# Fitting a minibinder to dihydroneopterin aldolase

The target is bacterial 7,8-dihydroneopterin aldolase, an enzyme of folate biosynthesis. Its binding site combines a helical face with an exposed strand edge, and the binder has 92 residues. Nothing here is measured: all structures and effects on binding are model predictions.

Target sequence: MDRPQALNTQRKREDRDVTIGTTGLKNLRVDCVVGVYDYERAAAQPVLFDIELDYDFAAAAGSDAIGDAIDYDRAATAVTALVQERQFALLESMAEAVAARLLDEMPPVQIVRLEIRKPQAVPAAAGAFVRVERTRV

Starting binder: MELIGQDPNVIFFLLEDNSKLHVLRNPDGTVAIVAIYRDGDDLVGKFLGNDLNFKDISIDEMVEYLSKKYPEADPEEIKEVLEEAKKIIESQ

The predicted pose of the binder on its target:
Amino acid sequence: MDRPQALNTQRKREDRDVTIGTTGLKNLRVDCVVGVYDYERAAAQPVLFDIELDYDFAAAAGSDAIGDAIDYDRAATAVTALVQERQFALLESMAEAVAARLLDEMPPVQIVRLEIRKPQAVPAAAGAFVRVERTRV
Amino acid sequence: MELIGQDPNVIFFLLEDNSKLHVLRNPDGTVAIVAIYRDGDDLVGKFLGNDLNFKDISIDEMVEYLSKKYPEADPEEIKEVLEEAKKIIESQ
């Protein structure tokens, strides 16, 4: 018999561990207009996205149903459409908009972690980047 | 072509070459089309079109437009995607 004292049924029904998991995309490339300089406004450049989405896996793990899990294909598609349409000037503005869109379109997601890279922005370096973490408000 | 899933806003299709075509439903009733495919180590998202309206643009016209933007895909497969997407959208 193994019944820990922390499992007293009357007080513990809300004490179970939360099953937060992370899913996401690495190295999503979208060729899009971004930046403030005239040459940046005139032509698309490769932009790379790393996206992590935290949500409660309990419903998906219990049911093994696609409708209860976060679909990272949906995230790739939403990001692609948003950045192509908005042609952002700043990576910071892009990061805020992408994080907000992912939270809005995927209600189960509680935290978005996002890194956006412009590999061509600084020739002497491996590029420029922005990284954000946003929690559902 | 295979319908691999959908939610209220996006319909997901898998093509024979393992690329994907996703049909996004805009709030105004138009659609956007995104291709998802691999290029080396990259997963590529390519925006093919927006503001496409099945009421205003024939499927054959959409196929012609999309084939110019995504020539790697078979136009007959693009047509099948659009026909199935239209059917799904109009059934709701």
């Amino acid at each position: 018999m193994d019944r820990p004292q922390a499992l007293n049924t009357q007080r513990k029904r809300e004490d179970r561990d939360v099953t937060i998991g992370t899913t996401g995309l690495k190295n999503l490339r979208v060729d899009c207009v971004v930046g403030v300089y005239d040459y940046e406004r005139a032509a698309a450049q490769p932009v790379l996205f790393d996206i992590e989405l935290d949500y409660d896996f309990a419903a998906a793990a219990g049911s093994d149903a696609i409708g209860d899990a976060i679909d990272y294909d949906r995230a790739a598609t939403a990001v692609t459409a948003l950045v192509q349409e908005r042609q952002f000037a700043l990576l910071e503005s892009m990061a805020e908009a992408v994080a907000a869109r992912l939270l809005d379109e995927m209600p189960p997601v509680q935290i978005v972690r996002l890194e956006i890279r412009k590999p061509q922005a600084v020739p002497a370096a491996a590029g420029a980047f922005v990284r954000v973490e946003r929690t559902r408000v | 072509m295979e319908l691999i899933g959908q939610d209220p806003n996006v319909i997901f299709f898998l093509l024979e070459d393992n690329s994907k075509l996703h049909v996004l439903r805009n709030p105004d009733g138009t659609v956007a089309i995104v291709a998802i495919y691999r290029d080396g180590d990259d997963l590529v998202g390519k925006f093919l079109g927006n503001d496409l309206n099945f009421k205003d643009i024939s499927i054959d016209e959409m196929v012609e437009y999309l084939s110019k933007k995504y020539p790697e895909a078979d136009p007959e497969e693009i047509k099948e995607v659009l026909e199935e997407a239209k059917k799904i959208i109009e059934s709701q």

Every mutation is in the binder, and each variant is built from, and compared with, the best design so far.

## The helical face and its surroundings

Problem 1. What do p.Val10Gln and p.Leu24Ser do?

Solution. The modelled interface deteriorates. Binder Leu24 packs against target Thr77, which the shorter serine only grazes. Gln10 brushes target Thr77 and Glu105 as well as Arg74, apparently too lightly to compensate.

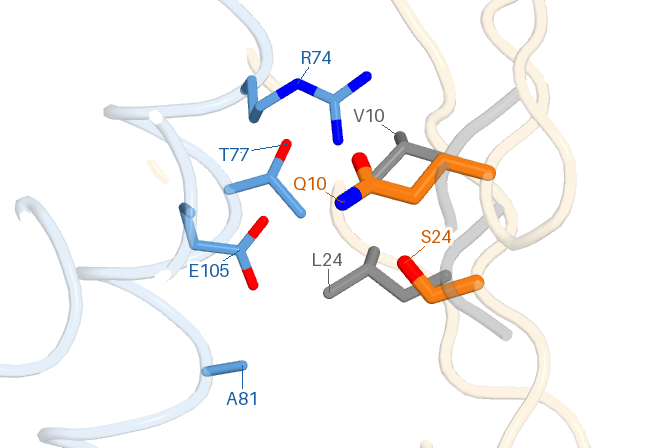
Mutations p.Val10Gln and p.Leu24Ser near target Arg74, Thr77 and Glu105, with old side chains gray, new ones orange and target residues blue. These views use one predicted model apiece and draw its polar contacts as dashes; some don't hold up in repeat predictions, and the text doesn't count them.

Problem 2. How do p.Phe12His and p.Asn50Tyr fare?

Solution. They are predicted to be strongly deleterious, leaving no reliable pose. Binder Phe12 lies against target Asp73 and Arg74, and the binder's loop residue Asn50 hydrogen-bonds to target Glu85. A more polar ring or a bulkier loop residue could be responsible.

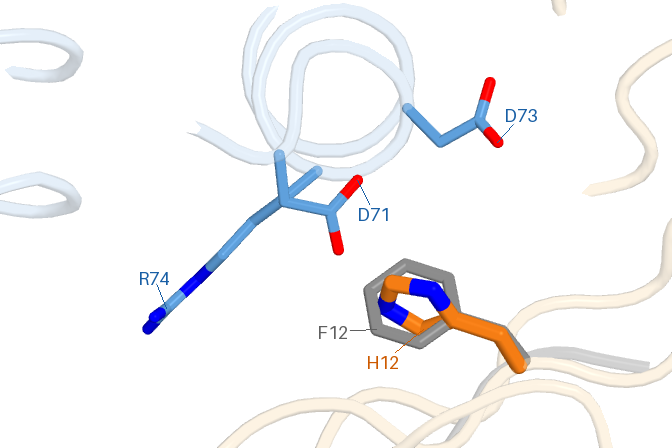
Mutation p.Phe12His beside target Asp71, Asp73 and Arg74.

Problem 3. What follows from p.Phe47Leu with p.Asp56Lys?

Solution. The variant is superior by the score, and both mutations are kept. Binder Phe47 covers target Ala81, Gln84 and Glu85; leucine packs on Gln84 and adds a backbone hydrogen bond to it. Binder Val44 gains packing on target Arg29, while binder His22 loses its bond to target Thr77. Neither residue at 56 makes steady contact, so leucine is the likelier, though unproven, cause.

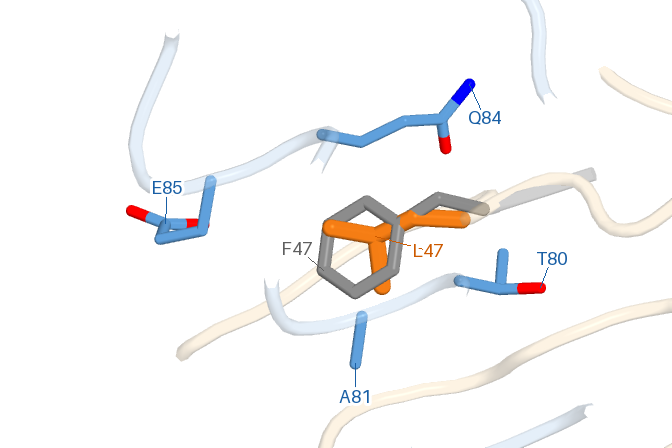
Mutation p.Phe47Leu beside target Ala81, Gln84 and Glu85.

Problem 4. What about p.Ile4Lys with p.Gly45Gln?

Solution. The result is far inferior by the score, with no dependable pose. Binder Ile4 only skims target Asp73, whereas binder Gly45 pairs backbone to backbone with target Arg29. A side chain there may obstruct the pairing.

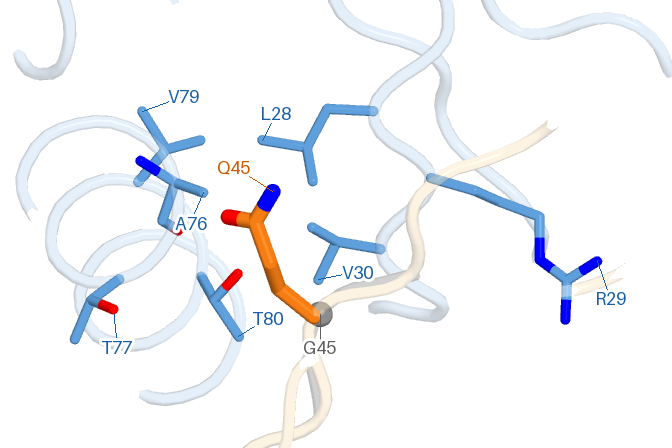
Mutation p.Gly45Gln, overlaid on the earlier pose, near target Arg29, Val30 and Thr80.

Problem 5. How do p.His22Asn and p.Ile36Leu change things?

Solution. The modelled interface improves, and both are carried forward. Binder His22 packs on target Asp73 and Thr77; asparagine's compact amide instead hydrogen-bonds to Thr77. Binder Leu36, branching farther from the backbone than isoleucine, keeps target Ala76 and also reaches Asp73. Their contributions cannot be separated.

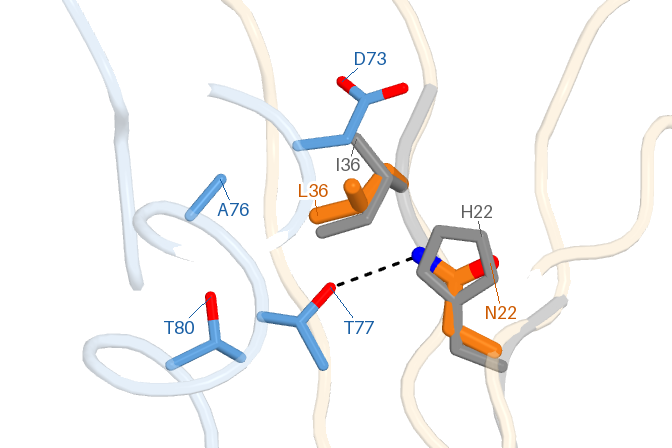
Mutations p.His22Asn and p.Ile36Leu facing target Asp73, Ala76 and Thr77.

Problem 6. What is the effect of p.Lys20Asn with p.Leu47Tyr?

Solution. The modelled interface deteriorates sharply and the pose shifts. Neutral Asn20 cannot reproduce lysine's salt bridge to target Asp73, and Tyr47 loses leucine's hold on target Ala81 and Gln84. Neither makes steady contact, and binder Asp7, Leu36 and Asp42 also lose packing.

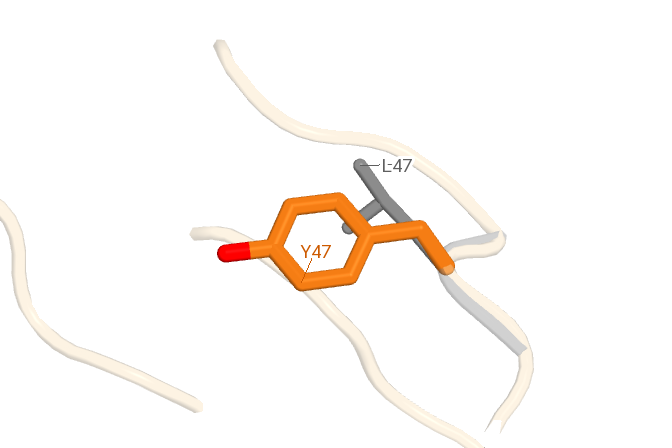
Mutation p.Leu47Tyr, with the old binder overlaid on the new pose and no target residue near enough to draw.

## The strand edge and its neighbours

Problem 7. Consider p.Leu36Tyr with p.Val44Tyr: what happens?

Solution. The pair is predicted to be highly deleterious, and no pose is trustworthy. Binder Leu36 fits against target Asp73 and Ala76, and binder Val44 against target Arg29. Either large ring might crowd the interface.

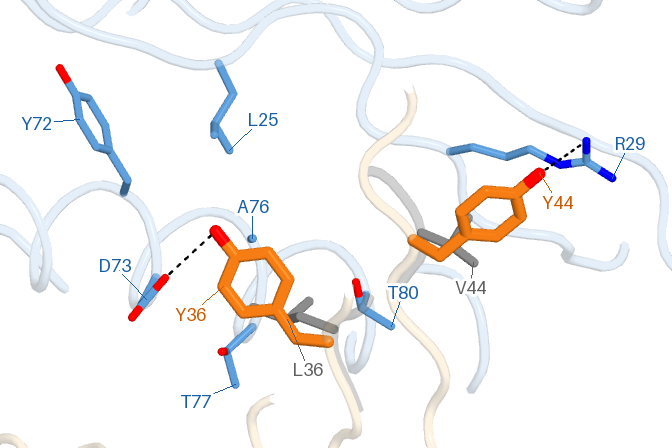
Mutations p.Leu36Tyr and p.Val44Tyr near target Arg29, Asp73 and Ala76.

Problem 8. How do p.Asp42Pro and p.Leu43His compare?

Solution. They are far inferior by the score, and the binder finds no convincing placement. Proline removes the salt bridge to target Arg29 and may distort the binder's edge strand. Histidine puts a polar ring where binder Leu43 packs on target Leu28 and pairs with the Asn27 and Arg29 backbone.

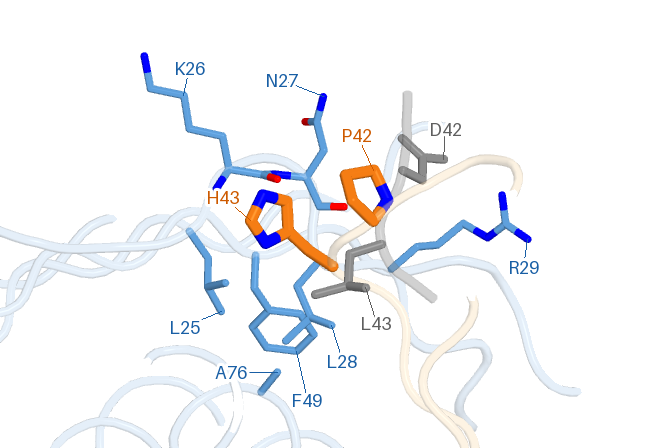
Mutations p.Asp42Pro and p.Leu43His, overlaid on the earlier pose, beside target Asn27, Leu28 and Arg29.

Problem 9. What results from p.Val34Ser and p.Asp39Arg?

Solution. The modelled interface deteriorates badly, leaving the pose unresolved. Serine lacks the methyl groups that binder Val34 sets against target Thr77 and Thr80. Arginine at 39 replaces a salt bridge to target Arg29 with probable repulsion.

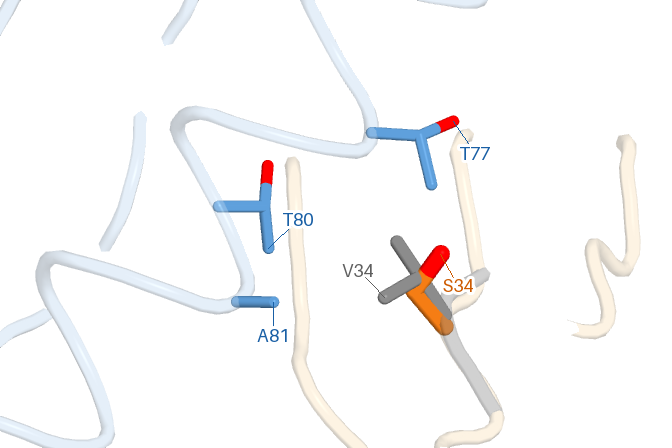
Mutation p.Val34Ser, overlaid on the earlier pose, facing target Thr77, Thr80 and Ala81.

Problem 10. And p.Asn9Asp with p.Gly45Thr?

Solution. This variant is much inferior by the score and has no credible pose. The binder's loop residue Asn9 makes only glancing contact with target Arg74, so suspicion again falls on filling the space beside binder Gly45.

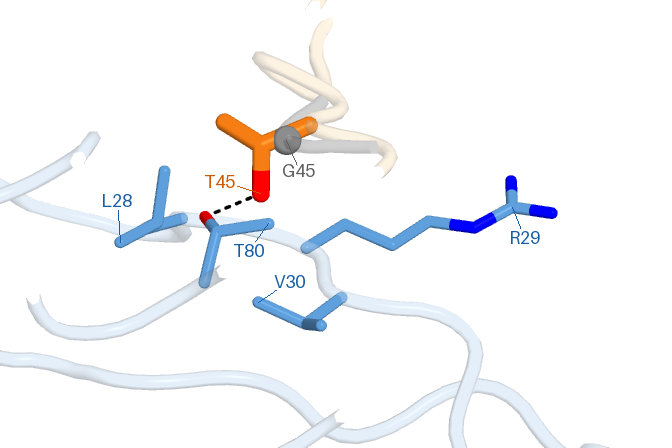
Mutation p.Gly45Thr near target Leu28, Arg29, Val30 and Thr80.

Problem 11. What do p.Leu24Gln and p.Val44Thr bring?

Solution. They are predicted to be deleterious. Both polar replacements turn packing into light contact, Gln24 around target Thr77 and Thr44 around target Arg29. Binder Asp39 and Asp42 also lose their salt bridges to Arg29, suggesting that valine helps position that side chain.

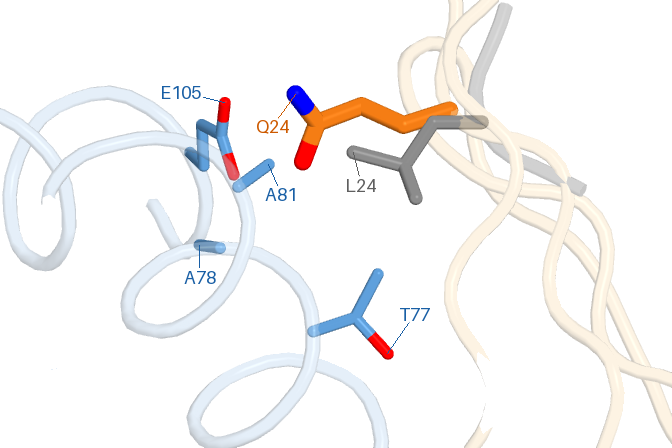
Mutation p.Leu24Gln near target Thr77, Ala78 and Ala81.

Problem 12. How does p.Leu43Phe fare with p.Val44Trp?

Solution. The modelled interface deteriorates greatly. Binder Phe43 still packs on target Leu28 but loses the backbone bond to Asn27. Trp44 covers target Arg29 and Asp31, yet binder Asp39 loses its salt bridge, and binder Leu36 and Asp42 lose packing. The added bulk seems to disturb its neighbours.

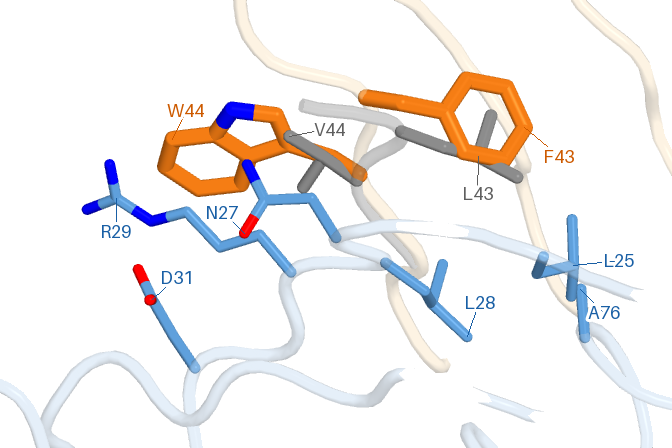
Mutations p.Leu43Phe and p.Val44Trp beside target Asn27, Leu28, Arg29 and Asp31.

Problem 13. What if p.Leu43Phe accompanies p.Val44Thr?

Solution. A strongly deleterious effect is predicted, with no reliable pose. Threonine is about valine's size, so bulk at 44 cannot explain this result. Phenylalanine may fit poorly against target Leu28, compounding weaker packing on target Arg29.

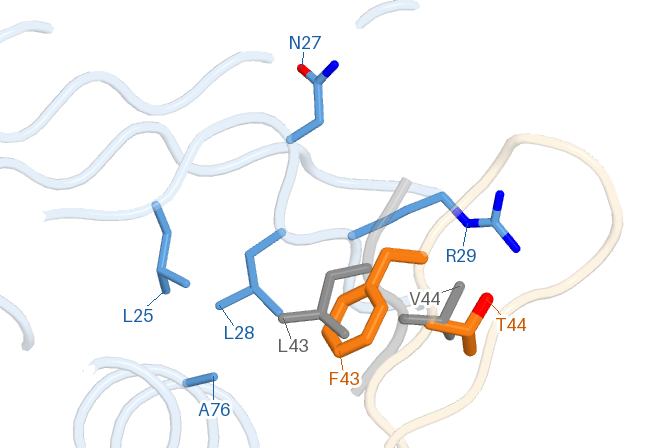
Mutations p.Leu43Phe and p.Val44Thr, overlaid on the earlier pose, near target Leu28 and Arg29.

Problem 14. What comes of p.Asp7Glu with p.Leu43Trp?

Solution. The variant is inferior by the score. Glu7 preserves aspartate's packing and salt bridge with target Arg74. Trp43 keeps the backbone bond to target Arg29 but loses both Asn27 and Leu28, making it the likelier cause.

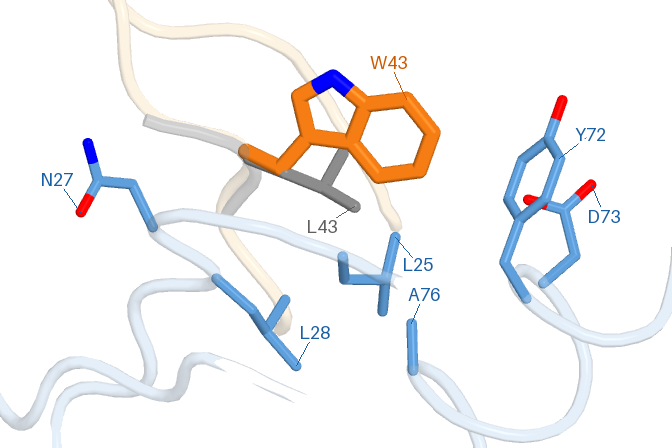
Mutation p.Leu43Trp near target Leu25, Asn27 and Leu28.

Problem 15. How do p.Asp42Phe and p.Gly45Ser perform?

Solution. They are far inferior by the score, without a dependable pose. Phenylalanine cannot form a salt bridge to target Arg29, and even serine may be too large at binder position 45. All three Gly45 replacements share this outcome, though each has a companion mutation.

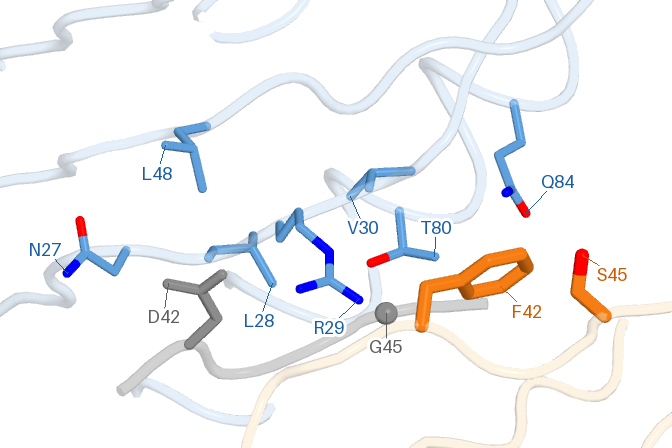
Mutations p.Asp42Phe and p.Gly45Ser, overlaid on the earlier pose, near target Asn27, Arg29 and Thr80.

## Around target Arg74

Problem 16. What do p.Gly5Leu and p.Asp7Pro do?

Solution. The modelled interface deteriorates. Binder position 5 has no steady contact before or after. Pro7 only grazes target Arg74, giving up both aspartate's salt bridge and its packing.

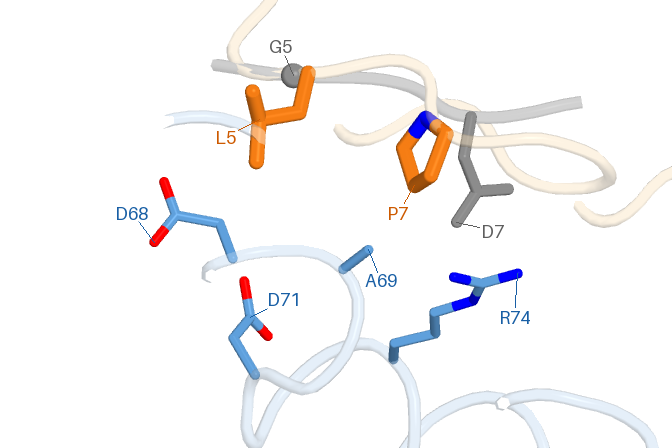
Mutations p.Gly5Leu and p.Asp7Pro near target Asp71 and Arg74.

Problem 17. What about p.Asp7Leu with p.Val10Met?

Solution. The pair is predicted to be beneficial and is kept. Leu7 gives up the salt bridge but still packs on target Arg74. Where valine skims target Arg74 and Thr77, the longer Met10 packs on both, plus Ala78 and Glu105. Binder Asn9 gains a hydrogen bond to target Glu105, while binder Leu24 loses its packing on Thr77. Broader nonpolar coverage plausibly outweighs the losses.

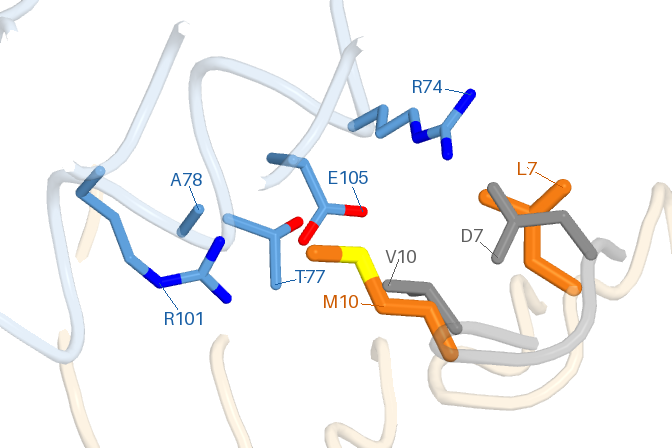
Mutations p.Asp7Leu and p.Val10Met against target Arg74, Thr77, Ala78 and Glu105.

## The interface as a whole

Variant 17 is the best overall, far superior to the start by the score and confidently modelled. It carries p.Asp7Leu, p.Val10Met, p.His22Asn, p.Ile36Leu, p.Phe47Leu and p.Asp56Lys.

Final binder: MELIGQLPNMIFFLLEDNSKLNVLRNPDGTVAIVALYRDGDDLVGKLLGNDLNFKKISIDEMVEYLSKKYPEADPEEIKEVLEEAKKIIESQ

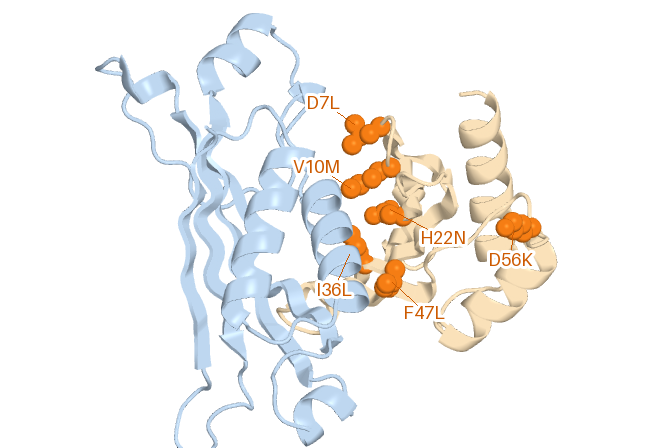
The final complex, with the target pale blue, the binder pale orange and changed side chains as orange spheres.

Because mutations come in pairs, preferences at single positions remain inferences. At the strand edge, the predictions favor binder Leu43 and Gly45 for backbone pairing, with Val44 between them and acidic residues at 39 and 42 facing target Arg29.

On the helical face, they favor nonpolar binder side chains: Leu7, Met10 and Phe12 around target Arg74, Val34 and Leu36 over target Ala76, Thr77 and Thr80, and Leu47 against target Ala81 and Gln84. Binder Lys20, Asn22, Asn9 and Asn50 supply polar partners for target Asp73, Thr77, Glu105 and Glu85, respectively.

The predictions argue against any side chain at binder position 45, aromatic rings at 36, 43, 44 or 47, polar replacements at 24, 34 or 44, proline at 7 or 42, and removing the charges that complement target Arg29 and Asp73.